The target was PCu(A)C, a copper chaperone from *Leptospira idonii*, and the binder was a nanobody. Every structure and every binding effect described here was computed; nothing was measured.

Target sequence: MREKANSHFPIIFMRVLLFQKINITNLTILLLFQVNLFFSCTKETGREKEEGAIVADLWMRPRPPGVRMVSIYGKIQNNGSYERKILSWQSSSFSSLEMHESKLDEKGIMRMKEIPLPVVLPVGESNWEPGSTHIMGIGAVSEKEEEAFLEVQWEDGKKSVWKVEIRK
Starting design: EVQLQASGGGLVQAGGSLRLSCAASRSLSSFINLGWYRQAPGKQRELVASIAINGETEYPDSVKGRFAISRDNAENTVYLQMNSLKPEDTAVYYCNTVDFDLRQFWGQGTQVTVSS

Predicted complex (target, then binder):
């Protein structure tokens, strides 16, 4: 007649042990899963290759006759999760491209200083504006007013093409 | 506002020389490009010489080897040295500056007349 007095104790004990065992196993599986996710993410930072898309809205003014240099301005949006580095760039419209910043010197005179490659493009928006940072297009090859295209070589080996619009 | 004052024009015999000057009201380092243009009666204004901020120069074939653009940043002055002048060089000469926004500024013209 002692059958029912102890029947709940073994079941409760077994459920607690199973619950602890399942919790430990689930935690281990979660840790392994998270490690695999981290390993995949670190190996696949370029898995968001299109997530790291750079959206460029670049412009330049029409060049006067005989002027072979132009400042290129605009907004660049890095929609990725990490900064990008421009290793090199070129355009069929110019002999060379240089990143410059404009600063006032101690005498109040505007000076330009080249920012060397690689050029860093931080996450988020970069504003390249008159009186600050800009791309200098040097040695323009045509007198015609035409939109230009900049070929960008990233440090990770990928390439982009940026359109430069003419704005009056 | 940018003010440019061109001077040094005049009458000269063919084969002679003139030096034009253009004084700027701002530092020359404020400009991406400095230039000299000319306009003869009934013709469009044409480039004669330009110098970019990096020192690169441009000349049309009609004046290359005879004309030289230069600048003096301490005096905020742009020069055009004109040698071996020909009657076809007769024109009004204008100095020009272009800022980093590609806005142009023009001086008053100075007359150059080359007699045969």
């Amino acid at each position: 007649m002692r059958e029912k007095a102890n029947s709940h104790f073994p079941i409760i004990f077994m459920r607690v042990l199973l619950f602890q065992k399942i919790n430990i196993t689930n935690l281990t599986i979660l840790l392994l899963f998270q490690v695999n996710l981290f390993f995949s993410c670190t190996k696949e930072t370029g898995r968001e290759k299109e997530e790291g898309a750079i959206v460029a809205d670049l412009w330049m003014r029409p060049r006067p006759p005989g002027v072979r240099m132009v400042s290129i301005y605009g907004k660049i949006q890095n929609n990725g999760s990490y900064e990008r580095k421009i290793l090199s760039w070129q355009s069929s419209s110019f002999s060379s491209l240089e990143m410059h910043e404009s600063k006032l010197d101690e005498k109040g005179i505007m000076r330009m200083k080249e920012i060397p490659l690689p050029v860093v493009l931080p996450v988020g928006e970069s504003n390249w504006e008159p009186g600050s940072t800009h791309i200098m297009g040097i040695g323009a090859v045509s007198e015609k007013e035409e939109e230009a295209f900049l070929e960008v070589q990233w440090e990770d080996g990928k390439k982009s093409v940026w359109k430069v619009e003419i704005r009056k | 506002e940018v003010q440019l004052q061109a001077s040094g024009g005049g009458l000269v015999q063919a084969g002679g020389s003139l030096r034009l000057s253009c004084a700027a009201s701002r530092s020359l380092s404020s400009f991406i490009n400095l230039g000299w243009y000319r306009q003869a009666p009934g013709k469009q204004r044409e480039l004669v010489a330009s110098i970019a901020i990096n020192g690169e120069t441009e000349y049309p074939d009609s004046v290359k080897g005879r004309f030289a653009i230069s600048r003096d940043n301490a005096e905020n002055t742009v020069y055009l040295q004109m040698n071996s002048l020909k009657p076809e060089d007769t024109a009004v000469y204008y100095c020009n500056t272009v800022d980093f926004d590609l806005r142009q500024f023009w001086g008053q013209g100075t007359q150059v007349t080359v007699s045969s």

Residues are numbered sequentially along each chain. In the predicted complex, the starting nanobody laid all three CDRs on a largely hydrophobic patch of the target that was edged by arginines and prolines. In CDR1, Ser27 lay against target Ile109, Ser29 hydrogen-bonded to the backbone of target Met110, Ile32 packed against target Met69, Val70 and Met136, and Asn33 met target Val67. In CDR2, Ala52, Ile53 and Asn54 gathered on target Met69, Ser50 hydrogen-bonded to the backbone of target Gly66, and Glu58 formed a salt bridge with target Arg68. In CDR3, Phe100 packed on target Met112 and Met136, while Leu102 lay among target Arg61, Arg63 and Val70. Asp101 hydrogen-bonded to target Tyr73, and Val98 and Gln104 rested on target Pro64. This design served as the first baseline, and each variant was compared with the best design up to that point.

Against the target, the variant carrying Asn54 to Asp (CDR2) and Asp101 to Ser (CDR3) was predicted to perform far worse than the baseline, which was kept. Asn54 had packed on target Met69, and Asp101 had bonded with target Tyr73 and touched Pro130. The variant's modelled placement was too uncertain to assign new contacts. Serine is shorter than aspartate, so it may have reached Tyr73 less well, but the two mutations cannot be separated.

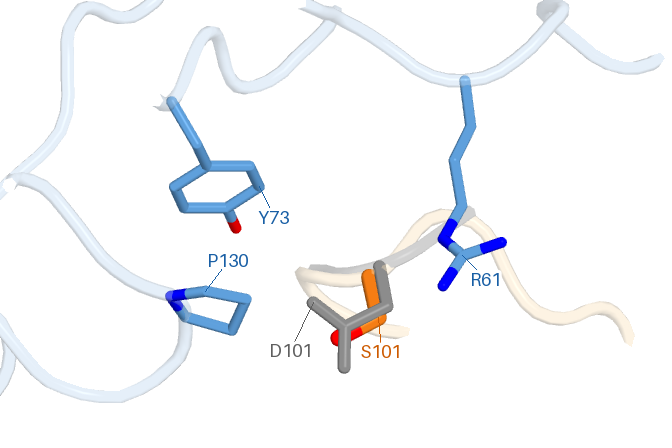
Close-up of Asp101 to Ser near target Arg61, Tyr73 and Pro130, with the old side chain in gray, the new one in orange and the target's residues in blue. The close-ups each come from a single predicted structure, whose polar contacts are dashed; a bond that most other predictions lack is treated as absent in the text.

The next variant combined Ser27 to Phe and Asn33 to Arg in CDR1 with Ile53 to Leu in CDR2; the computed reading was a large loss in affinity, and the baseline stayed in place. These residues had covered target Ile109, Val67 and Met69 respectively. No reliable placement emerged for the replacements. One plausible cost was the positive charge of Arg33, set where asparagine had faced hydrophobic Val67.

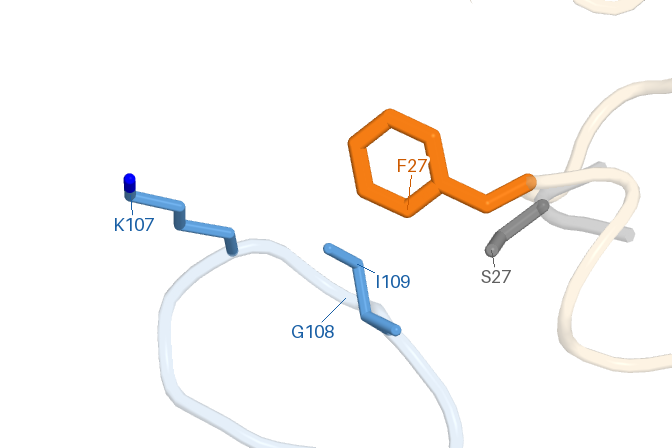
Close-up of Ser27 to Phe near target Lys107, Gly108 and Ile109.

With Leu102 to Met in place in CDR3, binding to the target was predicted to be far stronger than for the baseline, and this variant became the new baseline. Leu102 had packed on target Arg61, Arg63 and Val70. Met102 kept all of these and added target Pro62 and Pro64, although the backbone hydrogen bond from Asp101 to target Arg61 was lost. Methionine's longer, flexible hydrophobic chain probably covered this uneven surface better.

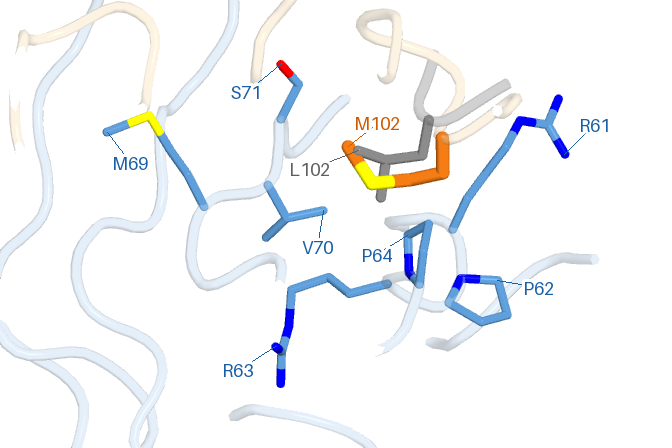
Close-up of Leu102 to Met among target Arg61, Pro62, Arg63, Pro64, Met69, Val70 and Ser71.

In this binder, Gln104 to Trp, at the far end of CDR3, was predicted to reduce binding greatly, so it was not carried forward. Gln104 had rested on target Pro64; Trp104 spread over target Arg63, Pro64 and Pro65, and Asp101 regained its backbone bond to target Arg61. The binder's own Arg103, however, now sat close to target Arg61, and repulsion between these like charges may have contributed. The broader contact of the tryptophan itself gives no sign of so large a loss.

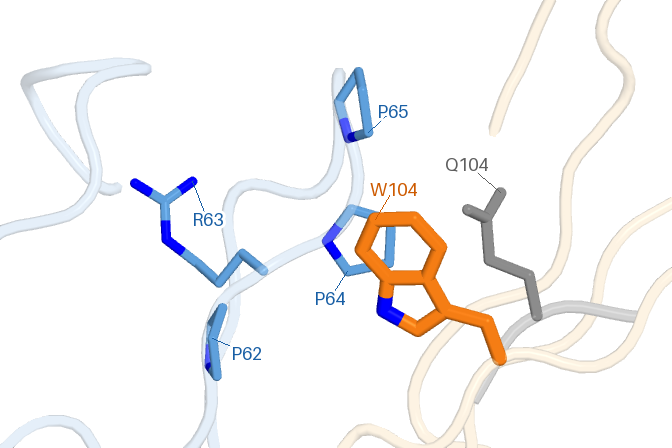
Close-up of Gln104 to Trp near target Pro62, Arg63, Pro64 and Pro65.

A further variant joined Asn33 to Ile in CDR1 with Glu56 to Tyr and Glu58 to Ser in CDR2. Its predicted affinity for the target worsened markedly, and the baseline was retained. Ile33 exchanged target Val67 for Met69. Tyr56 and Ser58 held no steady contact, whereas the glutamates had at least grazed target Ile138 (Glu56) and target Gly66 and Arg68 (Glu58). Elsewhere, Asn54 came off Met69 and Phe100 came off Met136. Serine was probably too short to cover Arg68, though the three mutations were not tested apart.

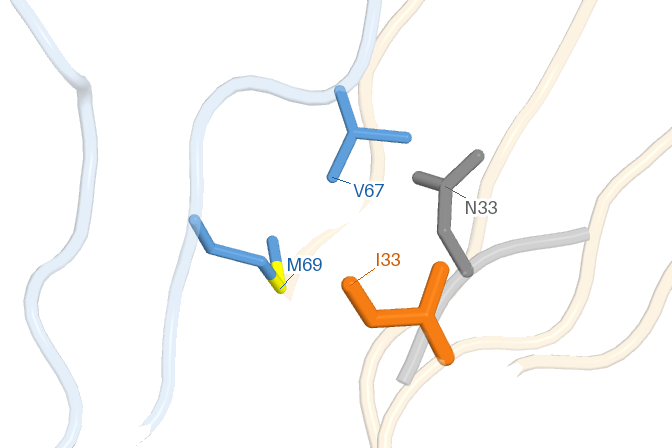
Close-up of Asn33 to Ile near target Val67 and Met69.

For Ser29 to Thr and Ile32 to Trp, both in CDR1, binding was predicted to deteriorate sharply relative to the baseline, which therefore stood. Ser29 had only light contact with target Met110, but Ile32 had packed against target Met69, Val70 and Met136. The new side chains could not be placed with confidence. Tryptophan is much bulkier than isoleucine and may not have fitted the same space.

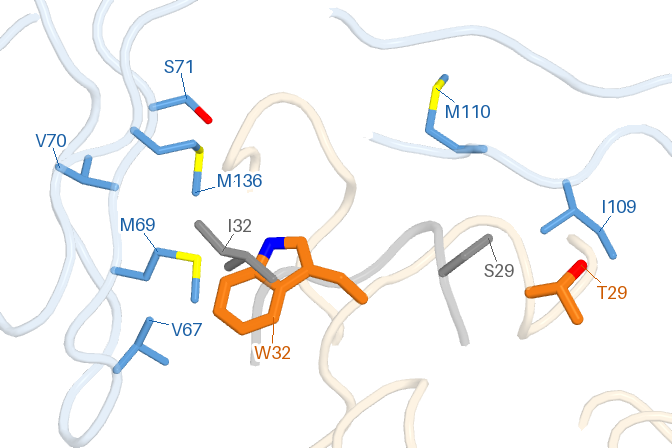
Close-up of Ile32 to Trp and Ser29 to Thr near target Val67, Met69, Val70, Ser71, Ile109, Met110 and Met136.

Against the target, the variant with Ile32 to Tyr in CDR1 and Phe100 to Gln and Gln104 to Asn in CDR3 was predicted to perform far worse than the baseline and was set aside. Tyr32 actually gained ground, adding target Ser71 and Met112 and hydrogen bonds to Ser71 and His134. Asn104 stayed on target Pro64, and Val98 picked up target Val67. Gln100 kept backbone hydrogen bonds to target Ser71 and Tyr73 but lost Phe100's packing on Met112 and Met136. A polar side chain was probably a poor match for those methionines.

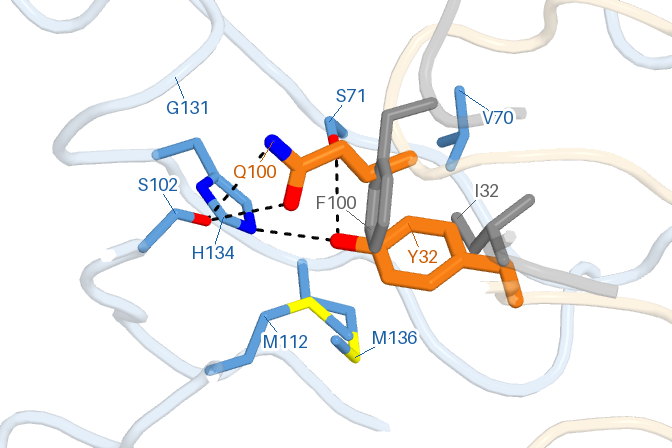
Close-up of Ile32 to Tyr and Phe100 to Gln near target Val70, Ser71, Ser102, Met112, Gly131, His134 and Met136.

The variant pairing Glu56 to Asp with Glu58 to Val, both in CDR2, read as a probable gain in affinity, and it became the new baseline. Asp56 remained at the margin near target Ile138, as Glu56 had been. Glu58 had by then only brushed target Gly66 and Arg68, whereas Val58 packed on Arg68. Hydrophobic contact with the carbon chain of that arginine may have outweighed the lost negative charge.

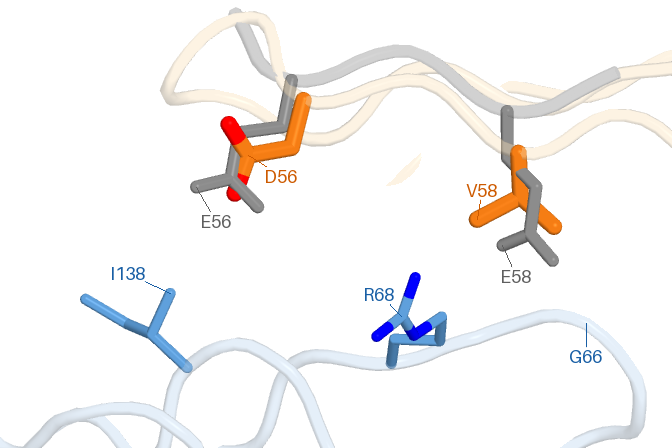
Close-up of Glu58 to Val and Glu56 to Asp near target Gly66, Arg68 and Ile138.

With Ser50 to Gly in place in CDR2, binding to the target was predicted to be about the same as for the baseline, which kept its serine. Ser50 had hydrogen-bonded to the backbone of target Gly66, and Gly50, with no side chain to offer, held no steady contact. That bond therefore seemed to add little.

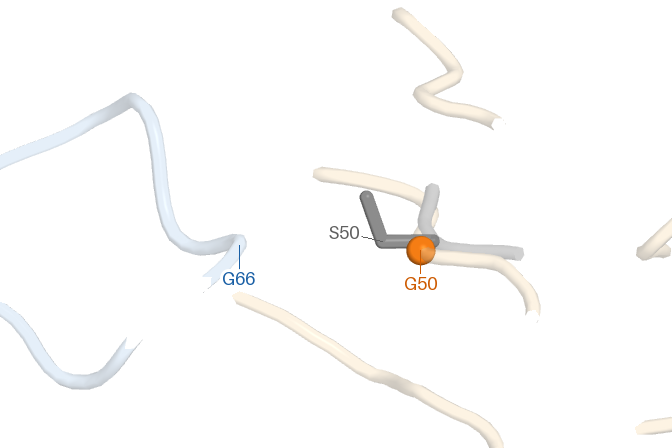
Close-up of Ser50 to Gly near target Gly66.

In this binder, the combination of Ser50 to Pro and Asn54 to Phe in CDR2 with Met102 to Ser in CDR3 was predicted to reduce binding greatly, and the baseline was unchanged. The starting contacts were the Ser50 bond to Gly66, Asn54 on target Met69, and Met102 across target Arg61, Arg63, Pro64 and Val70. The replacements had no dependable placement. Small, polar Ser102 probably gave up much of methionine's hydrophobic cover, but its share of the loss is unknown.

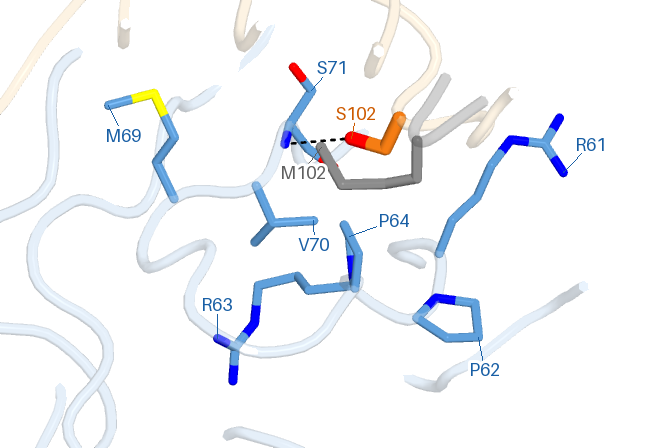
Close-up of Met102 to Ser near target Arg61, Pro62, Arg63, Pro64, Met69, Val70 and Ser71.

The variant with Ile32 to Val in CDR1 and Asn54 to Thr and Val58 to Asp in CDR2 was modelled with much worsened affinity, and it was dropped. Val32 held target Met69 but lost Val70 and Met136, Thr54 made only slight contact with Met69, and Asp58 did little more than brush target Arg68. The Ser50 bond and Ala52's packing on Met69 also went. New contacts from Val98 to target Val67, and from the backbones of Phe100 and Asp101 to Ser71 and Arg61, did not compensate. Valine's smaller side chain may explain the thinner cover at position 32.

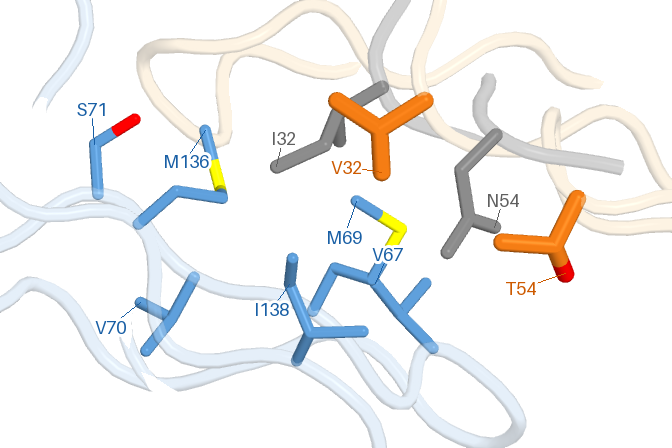
Close-up of Ile32 to Val and Asn54 to Thr near target Val67, Met69, Val70, Ser71, Met136 and Ile138.

For Asn33 to Val in CDR1 with Phe100 to Gln and Gln104 to Tyr in CDR3, predicted binding deteriorated strongly relative to the baseline, which was kept. Asn33 had met target Val67, Phe100 had packed on target Met112 and Met136, and Gln104 had rested on target Pro64. None of the new side chains was placed reliably. Polar Gln100 again stood where a hydrophobic ring had faced methionines, a likely but unproven part of the loss.

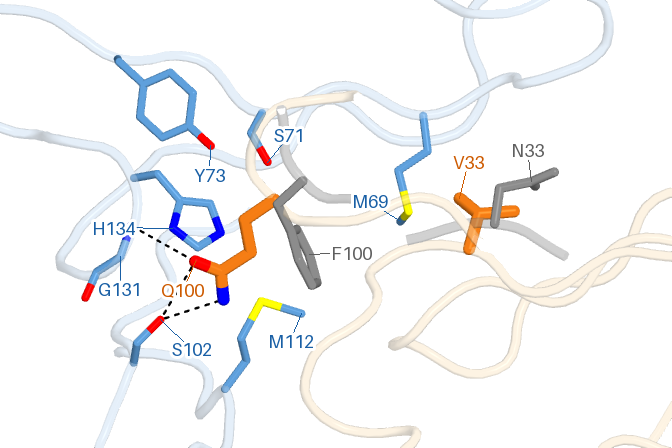
Close-up of Phe100 to Gln and Asn33 to Val near target Met69, Ser71, Tyr73, Ser102, Met112, Gly131 and His134.

Against the target, the Asp101 to Asn variant in CDR3 was predicted to perform on par with the baseline, which retained its aspartate. Asp101 had been in only light contact with target Arg61, Tyr73 and Pro130, while Asn101 packed on Pro130. Asparagine is close to aspartate in size but uncharged, so the negative charge seemed to matter little here.

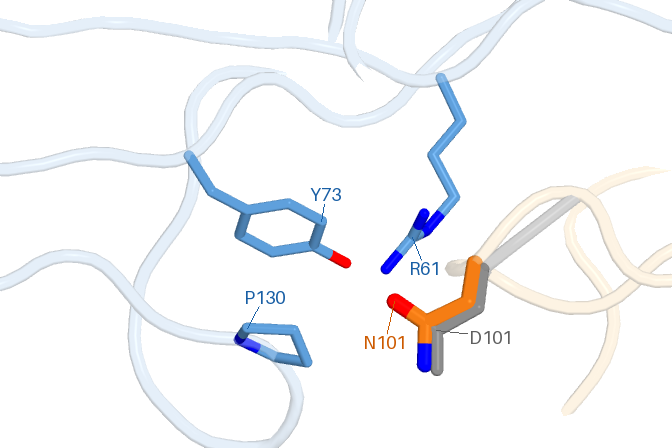
Close-up of Asp101 to Asn near target Arg61, Tyr73 and Pro130.

The variant with Phe100 to His and Met102 to Trp, both in CDR3, read as a large probable loss in affinity, and the baseline was not replaced. His100 packed on target Met110 and Met112. Trp102 kept Arg61 and Val70, added Met69, Ser71 and Met136, and hydrogen-bonded to the backbone of Met69, but it left Arg63 and Pro64. Asp101 also gained contacts. Ile32, however, lost its packing on Met69, Val70 and Met136, the same residues the bulky tryptophan now touched, which suggests that it was crowded out.

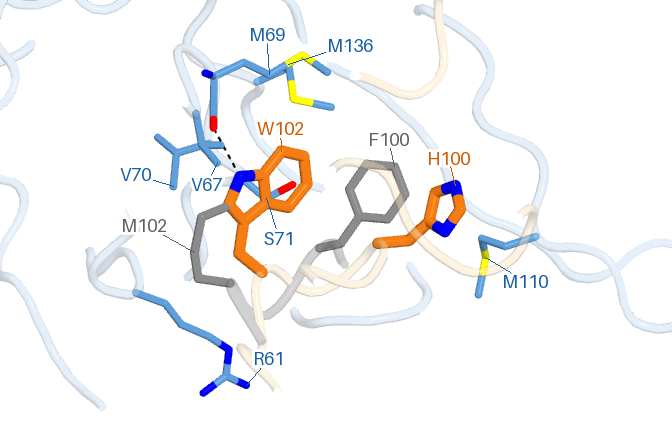
Close-up of Met102 to Trp and Phe100 to His near target Arg61, Val67, Met69, Val70, Ser71, Met110 and Met136.

With Ser29 to Leu and Ser30 to Asn in CDR1 and Phe100 to Leu in CDR3, binding to the target was predicted to be stronger than for the baseline, and this variant took its place. Leu29 packed on target Ile109, where Ser29 had made only glancing contact. Asn30 hydrogen-bonded to the backbone of target Met110, where Ser30 had held nothing steady. Leu100 gave up Met112 and Met136 for Ser71, Met110 and His134, and its backbone bond moved from Tyr73 to Ser71. Asp101 regained a hydrogen bond to Tyr73, while Ile32 kept only Met69. The match of hydrophobic Leu29 with Ile109 probably helped, although the three mutations were not separated.

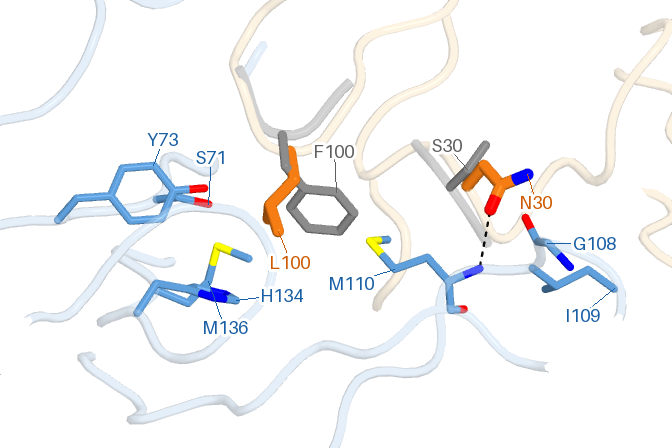
Close-up of Phe100 to Leu and Ser30 to Asn near target Ser71, Tyr73, Gly108, Ile109, Met110, His134 and Met136.

That last variant was the best design overall, with predicted binding far stronger than the starting design's. It carried Ser29 to Leu, Ser30 to Asn, Glu56 to Asp, Glu58 to Val, Phe100 to Leu and Leu102 to Met.

Final design: EVQLQASGGGLVQAGGSLRLSCAASRSLLNFINLGWYRQAPGKQRELVASIAINGDTVYPDSVKGRFAISRDNAENTVYLQMNSLKPEDTAVYYCNTVDLDMRQFWGQGTQVTVSS

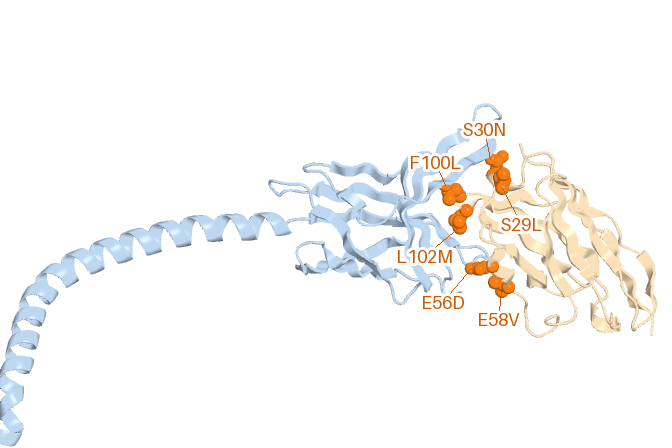
The whole final complex, with the target in pale blue, the binder in pale orange and the side chains that differ from the start as orange spheres.

Overall, the predictions favor a binder that covers this target's hydrophobic patch with side chains of fitting size. Position 102 gave the clearest lesson: methionine, tested alone, was strongly favored over leucine among Arg61, Arg63 and Val70, while serine and tryptophan appeared only in losing combinations. Position 100 seems to want a hydrophobic side chain, since leucine was part of a gain and glutamine and histidine were part of losses. Isoleucine is the safest choice at position 32, where valine, tyrosine and tryptophan all came with large losses, though never alone. At position 58, valine against Arg68 looks better than serine or aspartate, and in CDR1, Leu29 and Asn30 are reasonable partners for Ile109 and the Met110 backbone; these readings also rest on combined mutations. Asn33 and Asn54 are best left alone, as every variant that changed them did worse. Position 104 should not take tryptophan, which was costly by itself. Positions 50 and 101 tolerate Gly and Asn respectively, so they offer room for change but little expected gain.